# Nanobody recognition of a MoaD/ThiS family protein

The target, a MoaD/ThiS family protein from the Terrabacteria group: MAQFRIPGPLRRLSDGQVTVPVEAADLASAIDALDARYPGFRDRLLDEKGELRQFVNVYVNDEDVRLGAGLRAKVGSDDEIAIVPAVAGGTGAISPSVRQRGFRHLNNPGFCTVATPGINSRQWGDAG

The starting nanobody, numbered sequentially along its chain: EVQLVESGGGLVQTGDSLRLSCAASGSGVMTKILAWFRQAPGKQRELVARVLRDDSLDYADFAKVRFTISRDTAKQTVYLQMSSLRPEDTAVYYCAVLRFMEYYWGQGTQVTVSS

Predicted complex (target, then binder):
């Protein structure tokens, strides 16, 4: 199954789930499956015409879907879908964050400060 | 869940070669971007090399002549072959995987290069 990573601002819609598994062949179908399980996600991600909202960036396997097939982006098993709220005004470059999994495992843990664009840089992509 | 376990570090002399291994477990881990980072004492963690989803390779400038990253999908292992080691290469080396636009790494393996 593919997995959605739900950003903090939207986690009330997923009953607090950080990741949600879905079975789908493309991003459009994945969003429908997500909304079927947790109503409200389609309205937060898509506009009335069924297109991705300008304030929402979606990455499939670390690639911004707007730079490729958009909602037709293929999705398969073990694929990872990140939902990242963006700053108003569109598709400004959002650098991938560096996340230090295993910080608690390190004898001398360092922090990589995540430089994320947007008004509230600690709210998306930084689950942890 | 993905787990990464580094091995192969140790104490070596200037000019030596050393091969680091990263055993990766978890569904689909070998289809992801996998990388080596390092952190020297008092310095920030820095990228050494990575293998992209299309198998293309990306190296930091200091590494592109002396270091080689490779991936063996059958063994679920990522390697970092280091040659012509220098004292400035002394660091903890971390294997990492990119997931949901964030890097996750293991506990690291110490490499110490003496004069």
């Amino acid at each position: 199954m593919a997995q959605f990573r739900i950003p903090g601002p939207l986690r009330r819609l997923s009953d607090g789930q950080v990741t949600v598994p879905v079975e789908a062949a493309d991003l459009a179908s994945a969003i429908d499956a997500l909304d079927a399980r947790y109503p409200g996600f389609r309205d937060r991600l898509l506009d009335e015409k069924g297109e991705l909202r300008q304030f929402v960036n979606v990455y499939v396997n670390d690639e911004d879907v707007r730079l490729g097939a958009g909602l037709r982006a293929k999705v398969g098993s073990d694929d990872e879908i990140a939902i990242v709220p963006a700053v108003a005004g569109g598709t400004g470059a959002i650098s991938p964050s560096v996340r230090q999994r295993g910080f608690r495992h390190l004898n001398n843990p360092g922090f990589c400060t995540v430089a994320t664009p947007g008004i509230n840089s600690r709210q998306w992509g930084d689950a942890g | 869940e993905v787990q990464l376990v580094e091995s192969g570090g140790g104490l070596v002399q200037t000019g030596d070669s050393l091969r680091l291994s990263c055993a990766a477990s978890g569904s689909g881990v070998m289809t992801k971007i996998l990388a080596w980072f390092r952190q020297a004492p008092g310095k920030q963690r820095e990228l050494v090399a990575r293998v992209l989803r299309d198998d293309s390779l990306d190296y930091a400038d200091f590494a592109k002549v002396r270091f080689t990253i490779s991936r063996d999908t059958a063994k679920q292992t990522v390697y970092l072959q280091m040659s012509s080691l220098r004292p400035e290469d002394t660091a903890v080396y971390y294997c990492a995987v990119l997931r949901f636009m964030e890097y996750y790494w293991g506990q690291g393996t110490q490499v110490t290069v003496s004069s």

The site spans target strands bearing Gln3, Arg5, Tyr59 and Glu80, and loops bearing Asn61, Asp62 and Asp78. The binder approaches it with its three variable loops, CDR1, CDR2 and CDR3. All structures and effects described here are computed rather than measured.

## Asp55Asn and Leu98Trp

In the Asp55Asn, Leu98Trp variant, predicted recognition is poorer than in the starting design. The binder's Asp55 (CDR2) has no lasting contact, while its Leu98 (CDR3) rests against target Asp62. The variant finds no reliable pose. Tryptophan may be too bulky, but the swaps cannot be separated here.

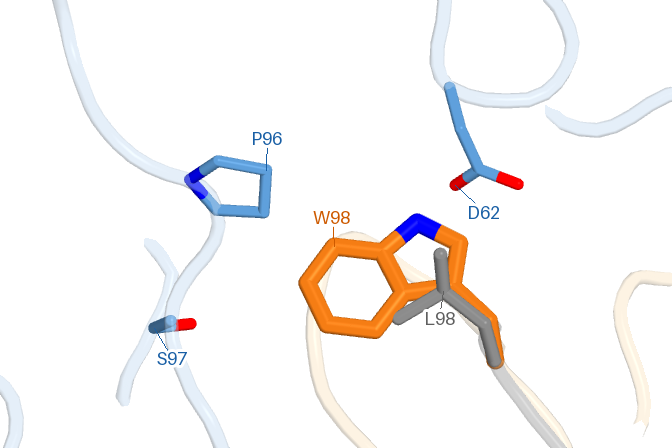
Leu98Trp near target Asp62, Pro96 and Ser97, with the old side chain gray, the new one orange and target residues blue. These views use one predicted model apiece and draw its polar contacts as dashes; the text counts only contacts that most of the models share.

## Arg53Gly

Set against the starting design, Arg53Gly is computed to be far worse. The binder's Arg53 (CDR2) lies against target Asn61, hydrogen-bonds to its backbone and forms a salt bridge with target Asp62. Glycine offers neither reach nor charge, and no convincing complex emerges, suggesting that the arginine is an anchor.

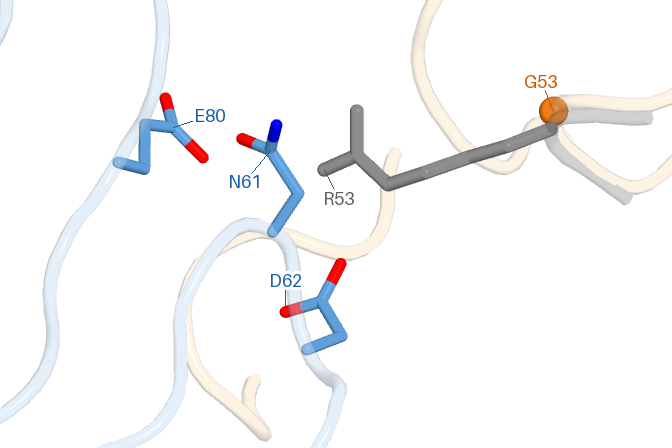
Arg53Gly beside target Asn61, Asp62 and Glu80.

## Ile33Tyr and Arg53Met

Carrying Ile33Tyr and Arg53Met, the binder is expected to attach far less firmly. Its Ile33 (CDR1) only grazes target Asp62, and the variant cannot be placed reliably. Methionine keeps much of arginine's length but cannot form its salt bridge, though the larger tyrosine may also contribute.

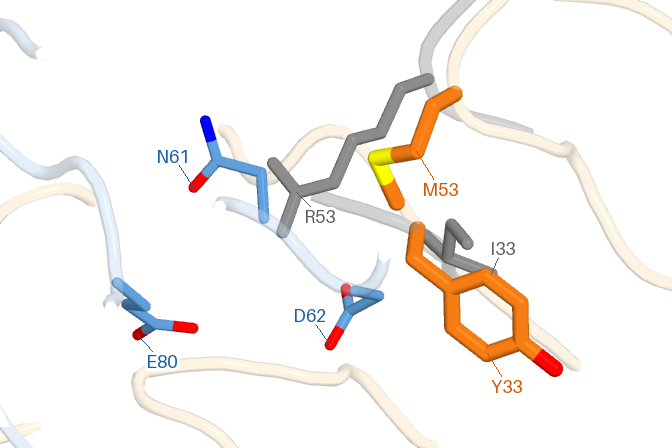
Arg53Met and Ile33Tyr with target Asn61, Asp62 and Glu80.

## Arg53Gln and Tyr104Asp

With Arg53Gln and Tyr104Asp, predicted recognition is far poorer, and the pose is again uncertain. The binder's Tyr104 (CDR3) originally brushes target Arg5 and Arg99. Glutamine can donate hydrogen bonds but is neutral, so lost charge at binder position 53 could explain all three replacements, although only glycine is tested alone.

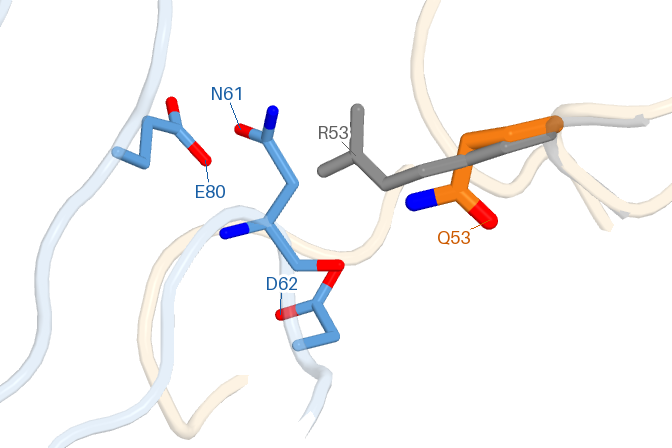
Arg53Gln beside target Asn61, Asp62 and Glu80.

## Gly28Lys and Tyr103Leu

The Gly28Lys, Tyr103Leu variant is computed to be better than the starting design. In CDR1, glycine scarcely reaches target Asp78, whereas lysine lies against this acid and hydrogen-bonds to the backbone of target Ser77. In CDR3, tyrosine's contact with target Val98 gives way to leucine's with target Phe103.

The pose shifts, costing the hydrogen bonds from binder Lys32 to target Asp78 and binder Met101 to target Asp62, and binder Phe100's contact with target Ile81. Either the added charge or the new hydrophobic pairing may outweigh these losses. Both swaps carry forward in the best design so far.

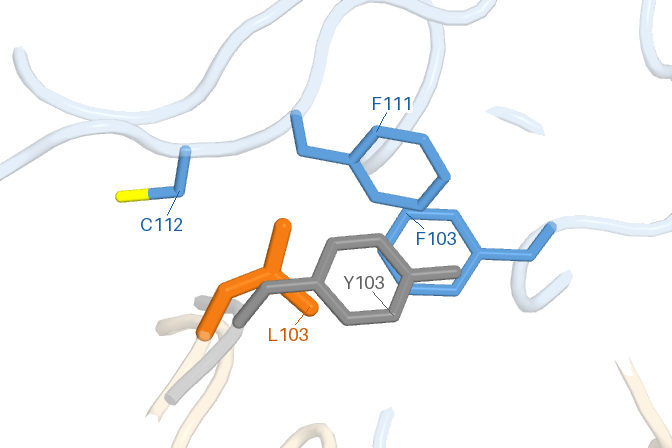
Tyr103Leu with target Phe103, Phe111 and Cys112.

## Ile33Thr

Carrying Ile33Thr, the binder is predicted to attach more firmly than the best design so far. Isoleucine, by now against target Phe103, becomes a smaller residue that just touches target Asp62. As the pose shifts, binder Arg53 gains a salt bridge to target Glu80 and moves its hydrogen bond from the backbone of target Asn61 to the side chain. Binder Ser27 and Lys28 lose their hydrogen bonds to target Asp78 and Ser77. The benefit may thus be indirect, through a better-seated arginine. Thr33 is kept.

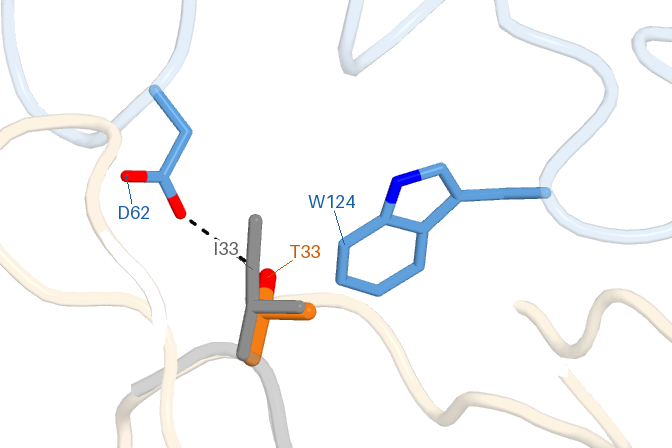
Ile33Thr near target Asp62 and Trp124.

## Arg50Ile

In the Arg50Ile variant, predicted recognition about equals that of the best design so far. The binder's Arg50 (CDR2) skims target Trp124, while isoleucine meets target Phe103. The shifted pose adds contacts, including binder Phe37 with target Leu106, but loses binder Arg53's hydrogen bond to target Asn61. Gains and losses may cancel, and Arg50 stays.

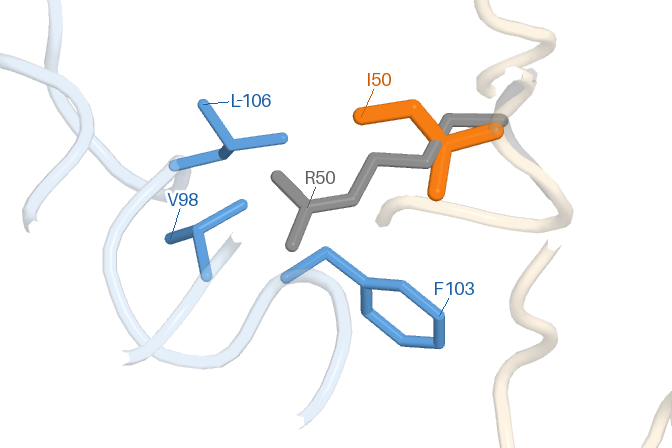
Arg50Ile with target Val98, Phe103 and Leu106.

## Met101Asp

Against the best design so far, Met101Asp is computed to be far worse. The binder's Met101 (CDR3) nestles among target Tyr59, Asp62 and Ala82, whereas the variant has no dependable pose. Aspartate probably forfeits this nonpolar packing while bringing negative charge close to target Asp62.

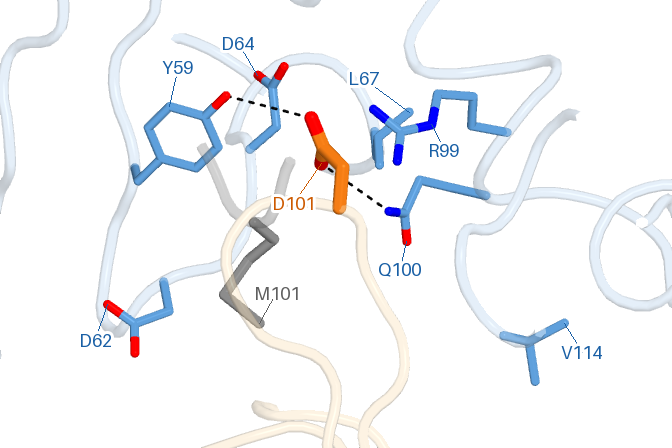
Met101Asp with target residues including Tyr59, Asp62 and Asp64.

## Arg50Gly and Leu98Trp

Carrying Arg50Gly and Leu98Trp, the binder is expected to attach far less firmly. Glycine gives up the light touch on target Trp124. Tryptophan keeps leucine's contact with target Asp62 and adds a hydrogen bond to it, but in a different pose. The extra bond evidently does not make up for the rearrangement.

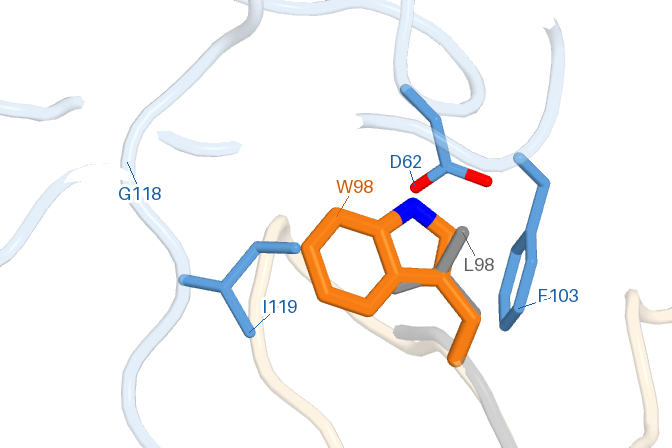
Leu98Trp with target Asp62, Phe103, Gly118 and Ile119.

## Leu98Phe

With Leu98Phe alone, predicted recognition is far poorer than in the best design so far. Phenylalanine still meets target Asp62 and also reaches target Ile94, yet the binder docks differently. A rigid ring may not fit where the branched leucine sits.

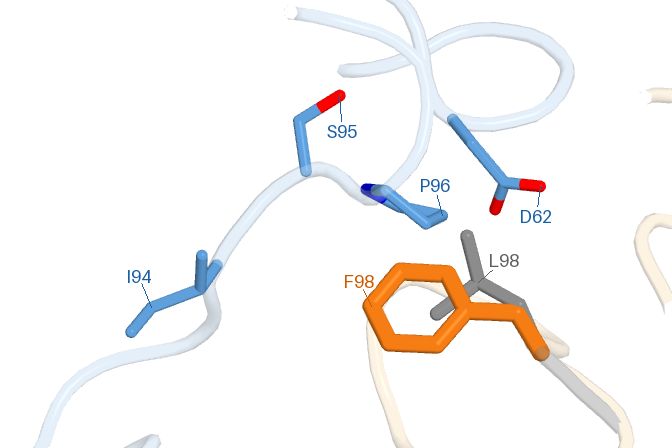
Leu98Phe with target Asp62, Ile94, Ser95 and Pro96.

## Asp58Glu and Leu98Phe

The Asp58Glu, Leu98Phe variant is computed to be far worse than the best design so far. Neither acid at binder position 58 (CDR2) makes lasting contact. Phenylalanine lies against target Asp62 in an altered pose and, given its effect alone, probably accounts for the decline.

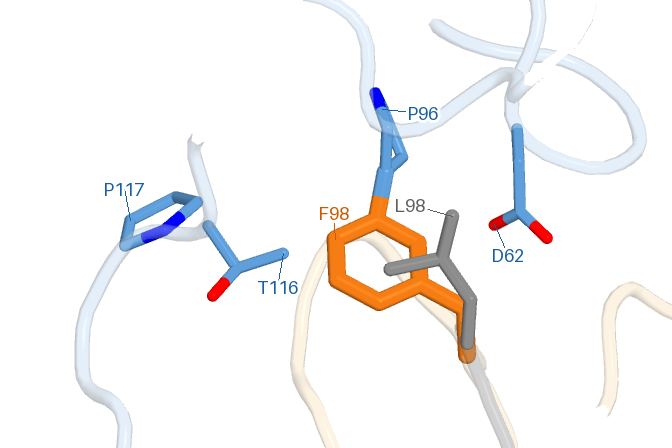
Leu98Phe with target Asp62, Pro96, Thr116 and Pro117.

## Arg50Phe and Asp58Ser

Carrying Arg50Phe and Asp58Ser, the binder is predicted to attach about as firmly as the best design so far. Phenylalanine replaces a glancing contact at target Trp124 with packing against target Val98, Gly102 and Phe103, while serine, like aspartate, stays unengaged. The shifted pose also pairs binder Asp54 with target Arg99. The contacts do not explain why these additions bring no gain, and neither swap is kept.

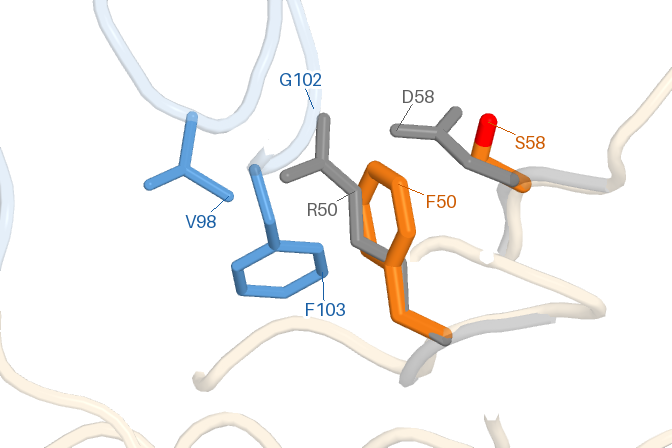
Arg50Phe and Asp58Ser with target Val98, Gly102 and Phe103.

## Thr33Ser and Phe100Tyr

In the Thr33Ser, Phe100Tyr variant, predicted recognition is far poorer, and no pose is trustworthy. The binder's Phe100 (CDR3) normally lies across target Gln3, Arg5 and Glu80, with its backbone hydrogen-bonded to the last. Tyrosine's hydroxyl may be hard to accommodate there. Binder Thr33 only brushes target Asp62, but serine's share of the effect is unresolved.

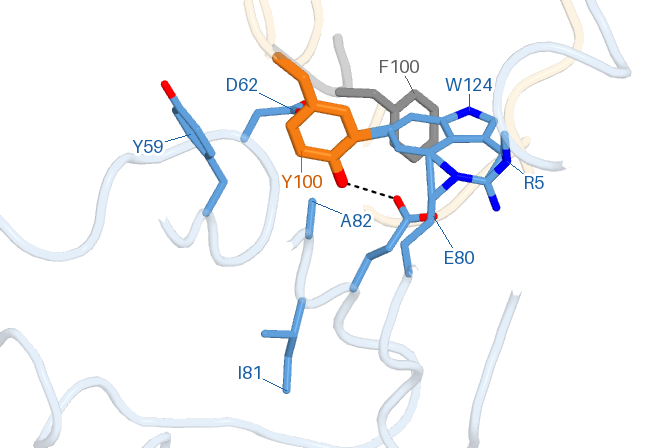
Phe100Tyr with target residues including Arg5, Glu80, Ile81 and Ala82.

## Tyr59Asn and Glu102Gln

Compared with the best design so far, Tyr59Asn with Glu102Gln is computed to be worse. Binder position 59 (CDR2) has no steady contact either way. The binder's Glu102 (CDR3) forms a salt bridge with target Arg5 and touches target Cys112, whereas glutamine only hydrogen-bonds to the arginine. The lost charge pairing is the likelier cause, and the shifted pose's new contact between binder Leu98 and target Phe103 does not compensate.

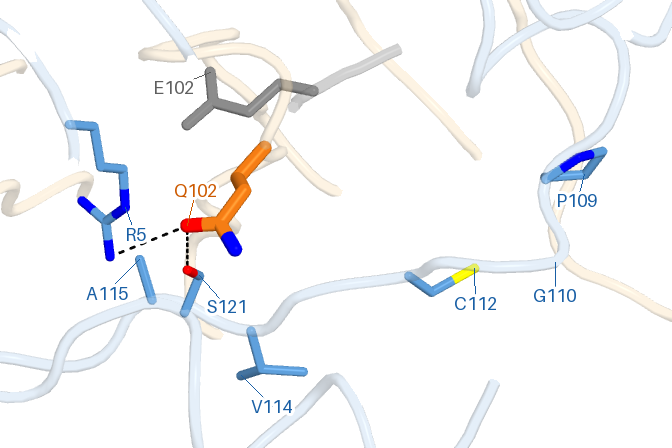
Glu102Gln with target residues including Arg5, Pro109 and Cys112.

## Leu98Trp

Carrying Leu98Trp alone, the binder is expected to attach less firmly. In a different pose, tryptophan trades leucine's contact with target Asp62 for packing against target Ile94 and Pro96 and a hydrogen bond to the Ile94 backbone. Every variant with a ring here fares worse, suggesting that shape matters more than added surface.

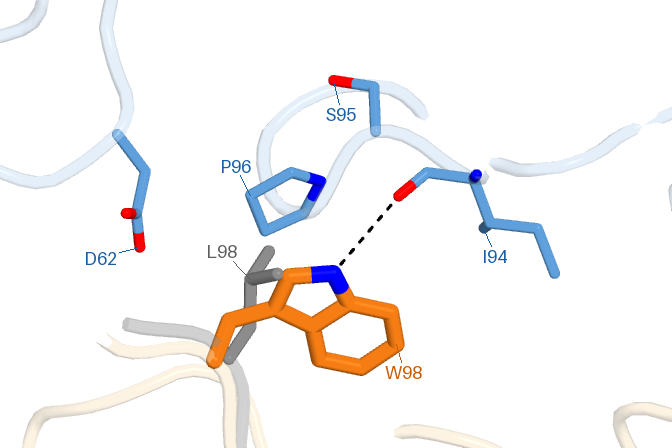
Leu98Trp with target Asp62, Ile94, Ser95 and Pro96.

## Ser27Asn and Thr33Ala

With Ser27Asn and Thr33Ala, predicted recognition improves over the best design so far. In CDR1, asparagine just reaches target Asp78, where serine no longer holds a contact. Alanine retains a light touch on target Asp62 and adds one on target Trp124. The pose shifts, and binder Arg53 loses its hydrogen bond to target Asn61. These faint contacts do not explain the gain, and neither swap can be credited alone. Both are kept.

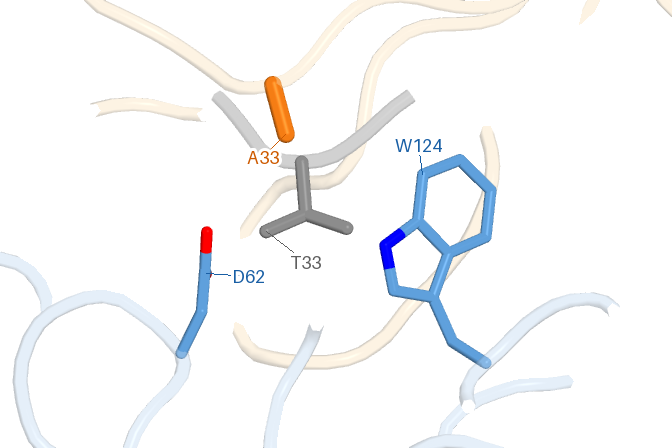
Thr33Ala near target Asp62 and Trp124.

## What the target wants from a binder

The best design overall carries Ser27Asn, Gly28Lys, Ile33Ala and Tyr103Leu. It has a confidently modelled interface and is predicted to bind far better than the starting nanobody.

Its sequence: EVQLVESGGGLVQTGDSLRLSCAASGNKVMTKALAWFRQAPGKQRELVARVLRDDSLDYADFAKVRFTISRDTAKQTVYLQMSSLRPEDTAVYYCAVLRFMELYWGQGTQVTVSS

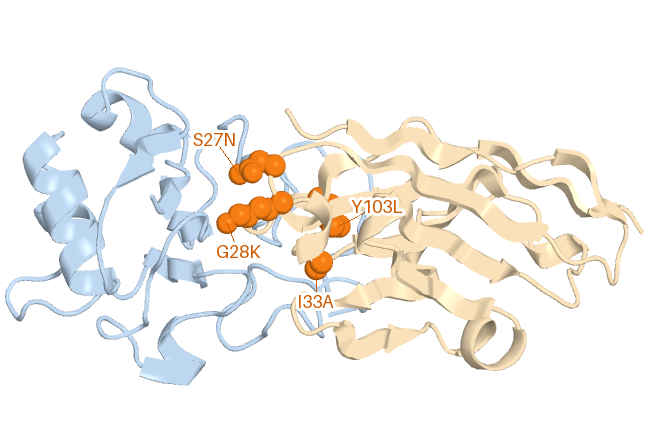
The final complex, with the target pale blue, the binder pale orange and side chains that differ from the start as orange spheres.

The predictions favor positive charge facing the target's acids. Binder Arg53 bridges target Asp62 and Glu80, binder Lys32 and Arg99 also pair with that glutamate, and binder Lys28 pairs with target Asp78. Conversely, target Arg5 appears to want an acid, binder Glu102, and also hydrogen-bonds to binder Tyr104.

Nonpolar CDR3 side chains supply the packing. Binder Leu98 meets target Asp62 and Trp124, binder Phe100 covers target Gln3, Arg5 and Glu80, binder Met101 meets target Tyr59, Asp62 and Ala82, and binder Leu103 meets target Phe103 and Trp124. A small residue such as threonine or alanine seems to suit binder position 33, while large hydrophobic residues at 50 bring no clear benefit.

In the binder, the predictions argue against removing Arg53, placing an aromatic ring at 98 or putting aspartate at 101. Less certainly, since these swaps come with others, they disfavor tyrosine at 100 and a neutral residue at 102.